# A nanobody against the helical face of ribonuclease P protein

A phenylalanine on one of the target's helices marks this site, with a leucine beside it and a polar serine and aspartate about a turn away. The target is the protein component of ribonuclease P from Spirochaetaceae. Every structure here is predicted, and every binding outcome is inferred from those structures without measurement.

Target sequence: MRKNLTKAEILRSKPEISIVFSSKVVYRTQGLHLRIVENDLGWSRVLFTTPRMFRGAVARNRARRHVREVYRLIKGQLRGHYDMAFVLYPGLYEFSDRFLQVETLLRRAEAIPQS

Starting nanobody: QVQLVESGGGLVQPGGSLRLSCVASGFTSGIYSMNWFRQAPGKEREFVAGVIVGYNLTYYADSVKGRFTVSRDDAKNTVYLQMNSLKPEDTGVYYCKRLDSDDFRFLWGQGTQVTVSS

Predicted starting complex, target first:
Amino acid sequence: MRKNLTKAEILRSKPEISIVFSSKVVYRTQGLHLRIVENDLGWSRVLFTTPRMFRGAVARNRARRHVREVYRLIKGQLRGHYDMAFVLYPGLYEFSDRFLQVETLLRRAEAIPQS
Amino acid sequence: QVQLVESGGGLVQPGGSLRLSCVASGFTSGIYSMNWFRQAPGKEREFVAGVIVGYNLTYYADSVKGRFTVSRDDAKNTVYLQMNSLKPEDTGVYYCKRLDSDDFRFLWGQGTQVTVSS
């Protein structure tokens, strides 16, 4: 099953990003934060970003690649349509760790099924 | 308290095999990650292989793909690393690591030495 992100699935306009970051609720793990709001579209949109303190272009690109791939694997389980911003923090995180981070935050946000 | 203990290391000739075990105690059930790392003298720890428990998904470093296999026995709370076709460059201390799902802190084992030498 093809799970690539399309242009429409990328959250990129400044006003729309601002709405997501204005959410008063932030879901947190060590290494990954999520802001998430419901939208009125027929699909979900996502942004993967790194804070300024996350040094090293190679490390940032690796983290984004891992979290993007994890999201692609999980997005079929989303219960609704959301605008989401994932903020990726540095650390010794492999693909499987990033999977646990994304899954846990989406589950805590009630965006995917429990258990 | 949550603990990880590795075992099964040893001295083996090139081309040989070893099976490492990582026994966990004090963990809660759920979805979690368990990864194998190794560290050669003078080098940083490097990822070897891992599993995402709950999704039954495994992942391998390119350098070991096809030679190493991760498996588990949930009844014994154990993750295994089967290492075949061992090479001198596989020498190092092997650690298992779990990301604790309660607070997302890494938990490391003490390590087990693997030496591949003729």

Numbering is sequential along each chain, with no antibody scheme. At the start, the binder's CDR2 meets target F95, F99 and E103, its CDR1 hydrogen-bonds to target S96 and D97, and its CDR3 reaches from D97 to T104. All mutations are in the binder, and each design is compared with the baseline, the best design so far.

## Around target S96 and D97, and the flanking aromatics

The first design combines N35→E and K97→N, and predicted affinity falls sharply. In the baseline, binder N35 hydrogen-bonds to target S96 and D97, while binder K97 forms a salt bridge with D97 and a hydrogen bond to the target's L92 backbone. The variant has no reliable pose. Adding an acid and removing a base near an aspartate plausibly causes repulsion, though the two effects cannot be separated.

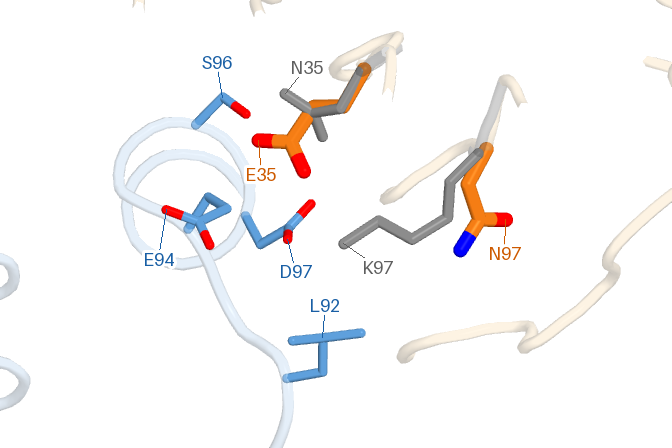
N35→E and K97→N, laid onto the earlier pose near target L92, E94, S96 and D97, with old side chains gray, new ones orange and target residues blue. Only one of the repeated predictions is pictured each time, with dashes for its possible hydrogen bonds; the text follows the consensus of the predictions, so the two can differ.

Y59→F with F104→Y is predicted to weaken binding. Binder Y59 normally rests on target F95, and binder F104 on target T29, L100, Q101 and T104. One ring loses a hydroxyl and the other gains one, but with no dependable model of the complex, the cost cannot be assigned to either.

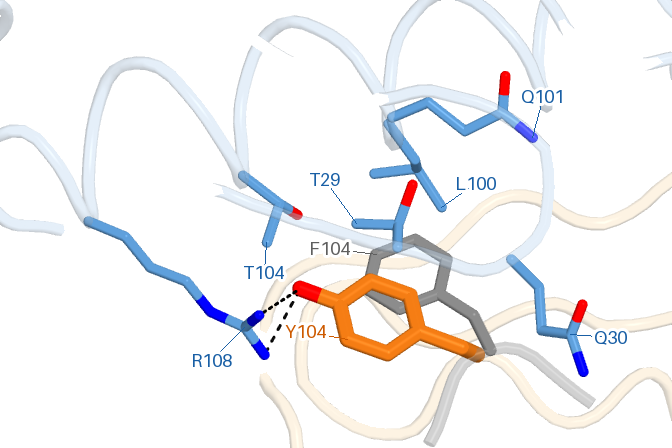
F104→Y beside target T29, L100, Q101 and T104.

S33→L is disfavored by the calculation. The CDR1 serine lies against target S96 and hydrogen-bonds to D97. Leucine cannot make that bond and may be too bulky here, although its placement is uncertain.

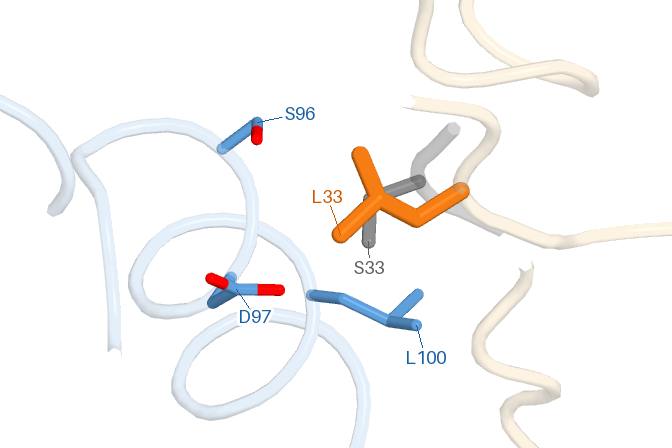
S33→L near target S96, D97 and L100.

With Y55→L, the nanobody is predicted to bind far more weakly. The CDR2 tyrosine lies across target F99 and E103, and the leucine variant yields no convincing complex. This patch probably needs a broad, flat side chain.

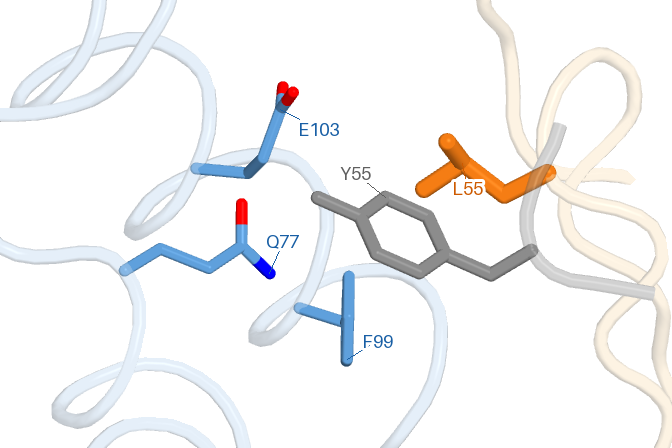
Y55→L near target Q77, F99 and E103.

## CDR2 and the base of CDR3

I52→L is predicted to be tolerated, with no real change, so the baseline stands. Isoleucine touches target S96 and F99, whereas leucine touches F99 and L100. Binder S33 and N35 add packing on target D97 and E94, and binder I31 leaves L100. These exchanges seem to cancel.

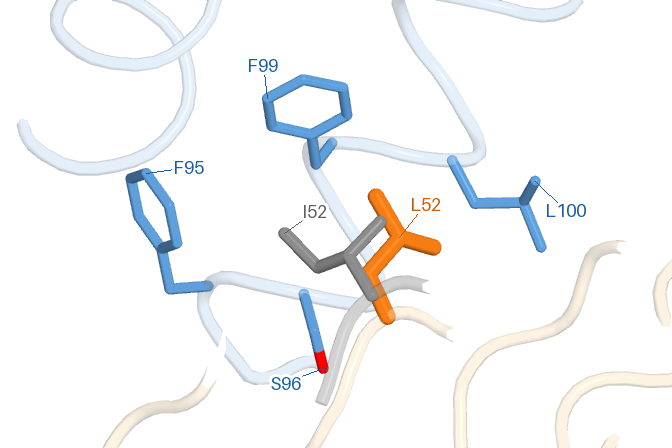
I52→L among target F95, S96, F99 and L100.

Pairing K97→L with S101→E is predicted to be very damaging. Leucine cannot replace the lysine's salt bridge to target D97 or its bond to the L92 backbone, while binder S101 only grazes target R108. No trustworthy pose emerges. Losing the lysine is the likelier cause, but it is never tested alone.

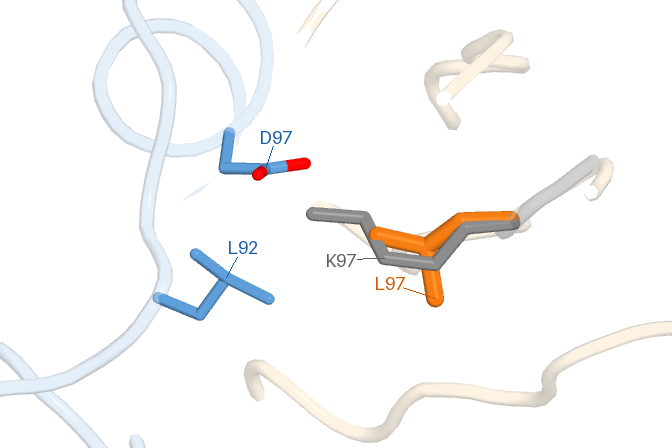
K97→L, laid onto the earlier pose beside target L92 and D97.

F106→Q leaves predicted affinity about level and is not kept. The CDR3 phenylalanine contacts target Y93 and D97, and glutamine retains only Y93. Binder I31 again slips off target L100. The ring appears dispensable.

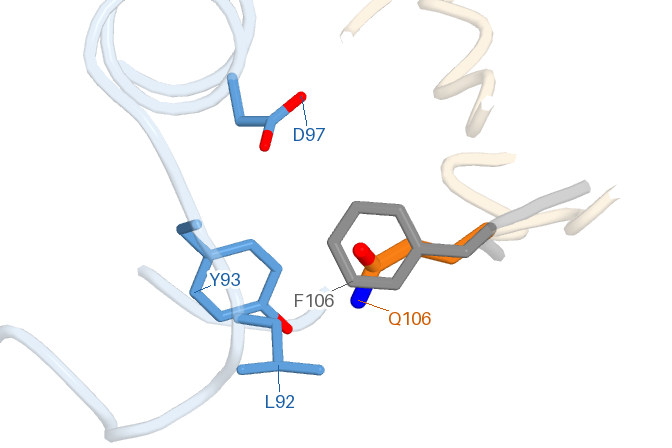
F106→Q near target L92, Y93 and D97.

Y32→F together with Y55→L lowers predicted affinity steeply. Binder Y32 merely brushes target L100, whereas binder Y55 covers target F99 and E103. The pose is again unresolved. Because Y55→L does similar harm alone, this design says little about Y32→F.

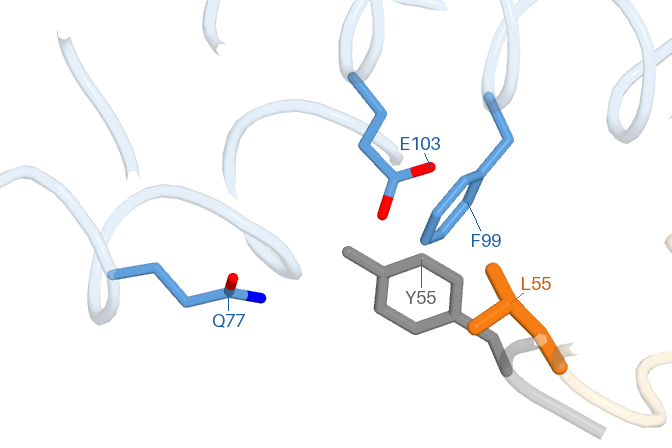
Y55→L beside target Q77, F99 and E103.

## CDR3 and the contacts around target F99

D103→T is predicted to strengthen binding and becomes the baseline. Neither side chain touches the target consistently. Elsewhere, binder Y55 gains a hydrogen bond to target Q77, S33 trades its bond to target D97 for packing on L100, and K97 packs against D97. Binder I31 loses target L100, and binder L99 loses D97. The benefit is presumably indirect, perhaps through loop shape or reduced negative charge.

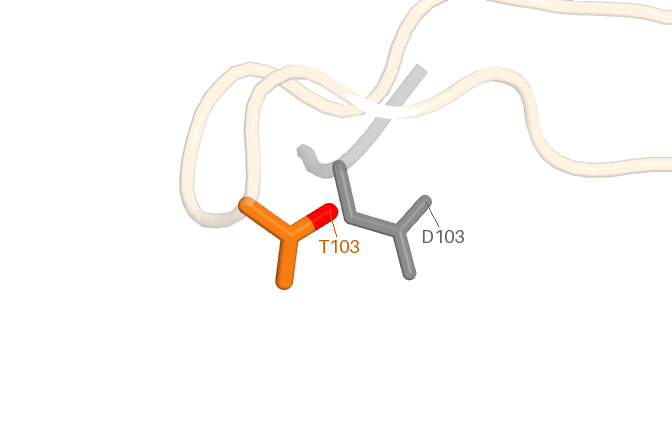
D103→T, with no target residue close enough to draw.

On this baseline, I52→L makes predicted affinity fall. Leucine again exchanges target S96 for L100 while keeping F99. Binder Y55 switches its hydrogen bond from target Q77 to E103, and binder K97 and L99 lose packing on target D97 and T104, respectively. The effect of this mutation evidently depends on its surroundings.

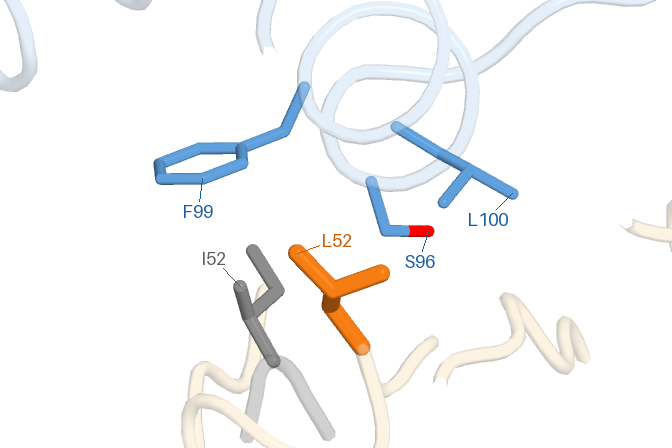
I52→L beside target S96, F99 and L100.

The calculation favors L99→Q, which is carried forward. The CDR3 leucine touches target L100 and T104, while glutamine keeps only L100, and the pose shifts. Binder L57 now reaches target L73 and F95, and binder Y55 hydrogen-bonds to E103. In exchange, binder S33 leaves target L100, N35 loses its bond to D97, and F37 leaves L92. The gain may come from reseating CDR2 on the hydrophobic patch.

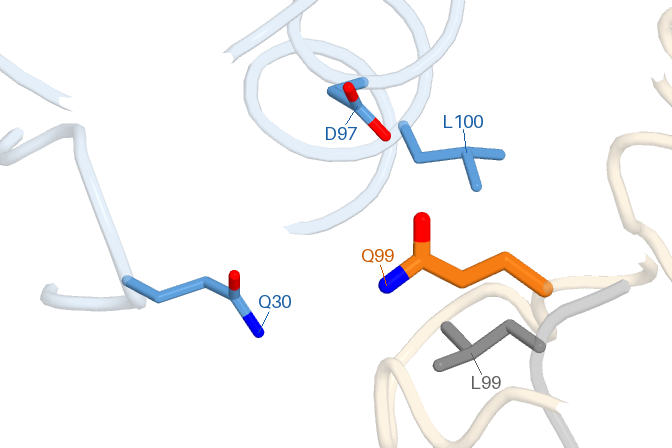
L99→Q near target Q30, D97 and L100, with the old binder laid onto the new pose.

## The hydrophobic patch and target S96

A design with Y55→W and L57→V is predicted to bind more tightly and becomes the baseline. Tryptophan gives up the tyrosine's hydrogen bond to target E103, but keeps the packing on I74, F99 and E103 and extends it to Q77 and I112. Valine keeps target F99 while releasing L73 and F95, and binder F47 leaves target E94. The wider ring is an appealing explanation, though neither mutation is isolated.

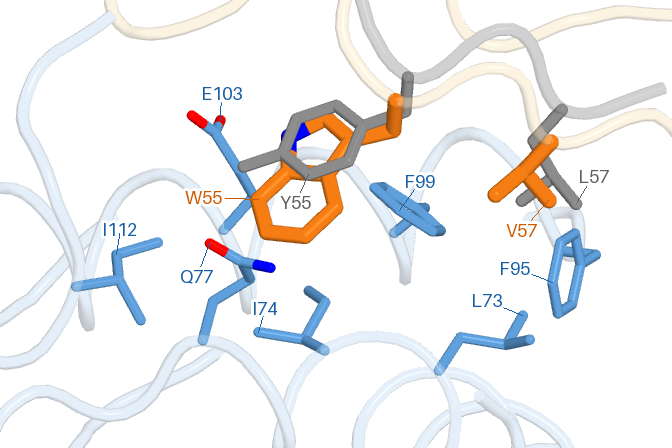
Y55→W and L57→V against target L73, I74, Q77, F95, F99, E103 and I112.

Predicted affinity falls with Y59→L. Both side chains touch target F95 and S96, so the contacts do not explain the result. A ring may simply fit F95 better.

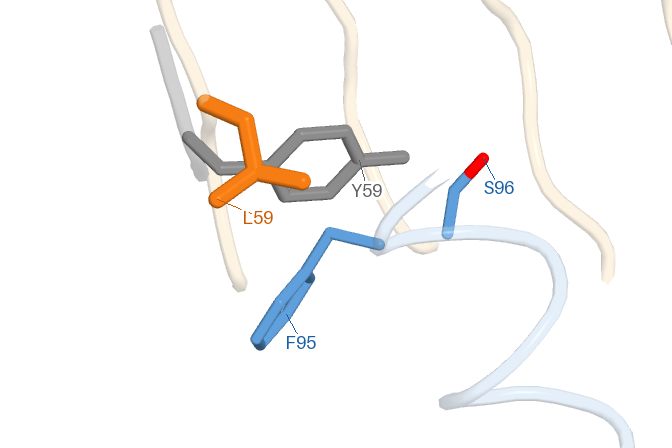
Y59→L beside target F95 and S96.

N35→W is strongly disfavored by the calculation. The asparagine still hydrogen-bonds to target S96 in the baseline, and the tryptophan variant cannot be placed with confidence. Such a large ring probably crowds a spot suited to a compact polar group.

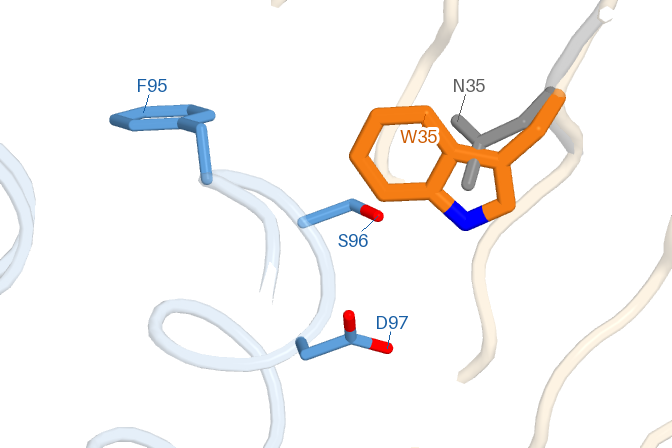
N35→W, laid onto the earlier pose near target F95, S96 and D97.

## The arginine edge, CDR1 and the loop margins

D102→H is predicted to weaken binding. This CDR3 aspartate makes backbone hydrogen bonds with target T104 and R108, plus a salt bridge with R108. Histidine keeps only the T104 bond, suggesting that the negative charge matters.

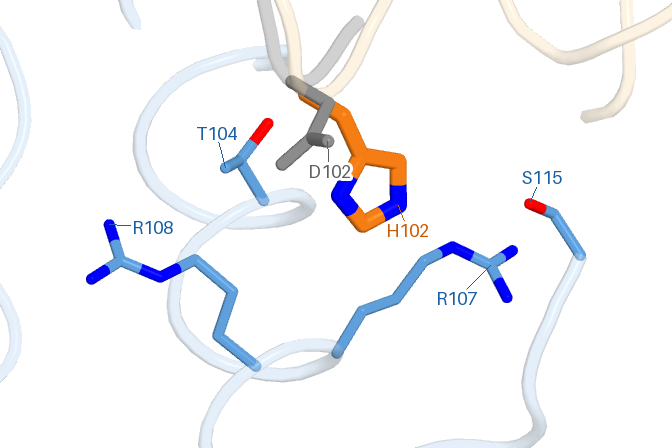
D102→H near target T104, R107 and R108.

V57→I combined with D102→Y is also predicted to be damaging. Isoleucine adds target L73 to the F99 contact. Tyrosine keeps the T104 backbone bond and lies against target R107 and R108, but loses the salt bridge and hydrogen bond to R108. As the histidine result suggests, losing the acid may outweigh the added packing.

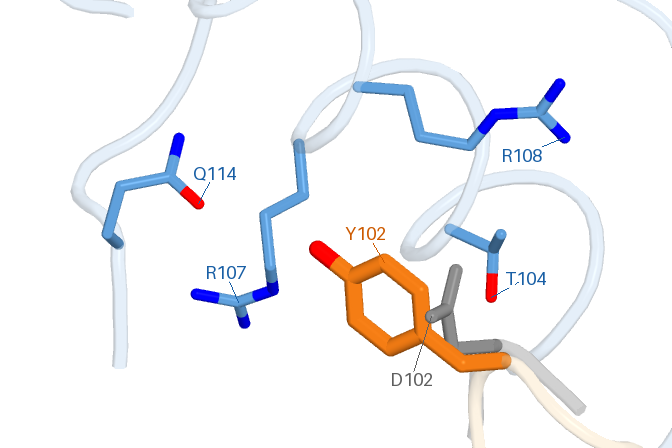
D102→Y near target T104, R107 and R108.

With S33→N and Y59→W, predicted affinity drops a long way. Binder S33 now only skims target S96 and L100, whereas asparagine presses on both and hydrogen-bonds to the S96 backbone. Tryptophan keeps target F95 but loses S96, and binder F47 regains target E94. Either larger side chain could disturb the fit, despite the new contacts.

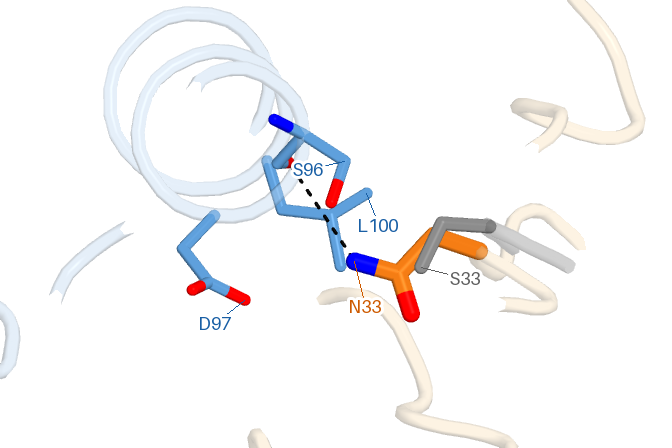
S33→N beside target S96, D97 and L100.

N56→G with F106→T is predicted to be advantageous, and both are kept. Neither position holds a steady target contact before or after, but binder V57 gains packing on target F95. Glycine may let CDR2 settle more easily, although the contacts cannot show which mutation helps.

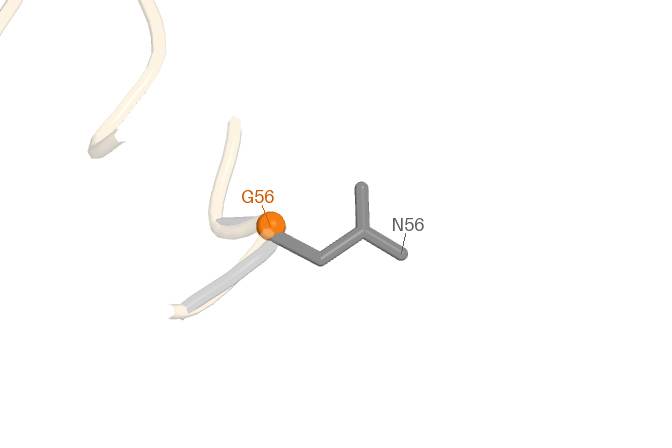
N56→G, with no target residue close enough to draw.

S33→E is predicted to weaken binding severely. The serine has only glancing contact with target S96 and L100, and the glutamate variant has no credible pose. As with leucine and asparagine, size may be the problem, compounded here by a negative charge near target D97.

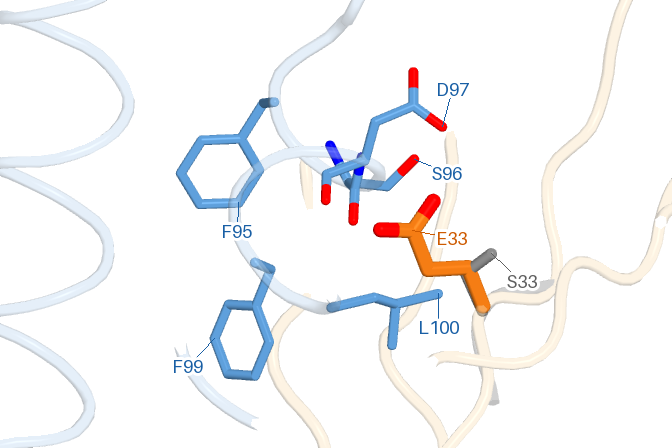
S33→E, laid onto the earlier pose near target S96, D97, F99 and L100.

## The whole interface

The best design carries Y55→W, N56→G, L57→V, L99→Q, D103→T and F106→T. It is predicted to bind far more tightly than the starting nanobody, and its interface is modelled with confidence.

Final nanobody: QVQLVESGGGLVQPGGSLRLSCVASGFTSGIYSMNWFRQAPGKEREFVAGVIVGWGVTYYADSVKGRFTVSRDDAKNTVYLQMNSLKPEDTGVYYCKRQDSDTFRTLWGQGTQVTVSS

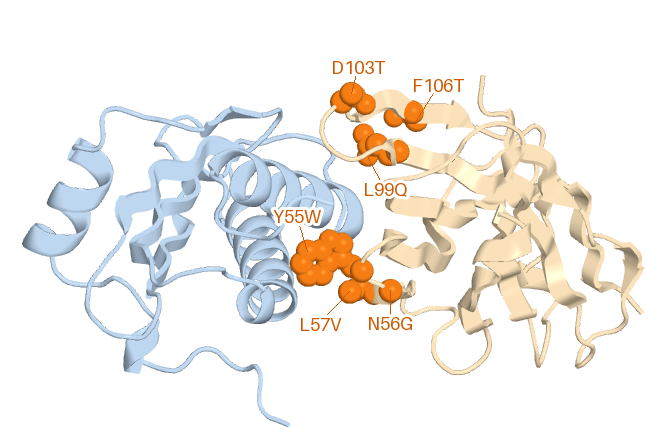
The final complex, with the target pale blue, the binder pale orange and side chains that differ from the start as orange spheres.

The predictions favor hydrophobic cover for target F99 and its neighbors L73, I74 and F95. CDR2 supplies it with a large aromatic at 55, β-branched side chains at 52 and 57, and tyrosine at 59. Beside target S96, the favored binder residues are compact and polar, with serine at 33 and asparagine at 35.

In CDR3, the predictions favor an acid at 102 facing target R108. Binder S101 hydrogen-bonds to target E103, T104 and R107, while binder F104 covers target T29, Q30, L100, Q101 and T104, though neither position is tested alone. Glutamine at binder 99, resting on target L100, is preferred to leucine, and threonine at binder 103 is preferred to aspartate even without direct contact.

The changes to avoid, by these predictions, are bulk or negative charge at binder 33 and 35, leucine at 55 or 59, and loss of the acid at 102. Replacing binder K97 also looks risky, though that evidence comes only from paired mutations against the starting design.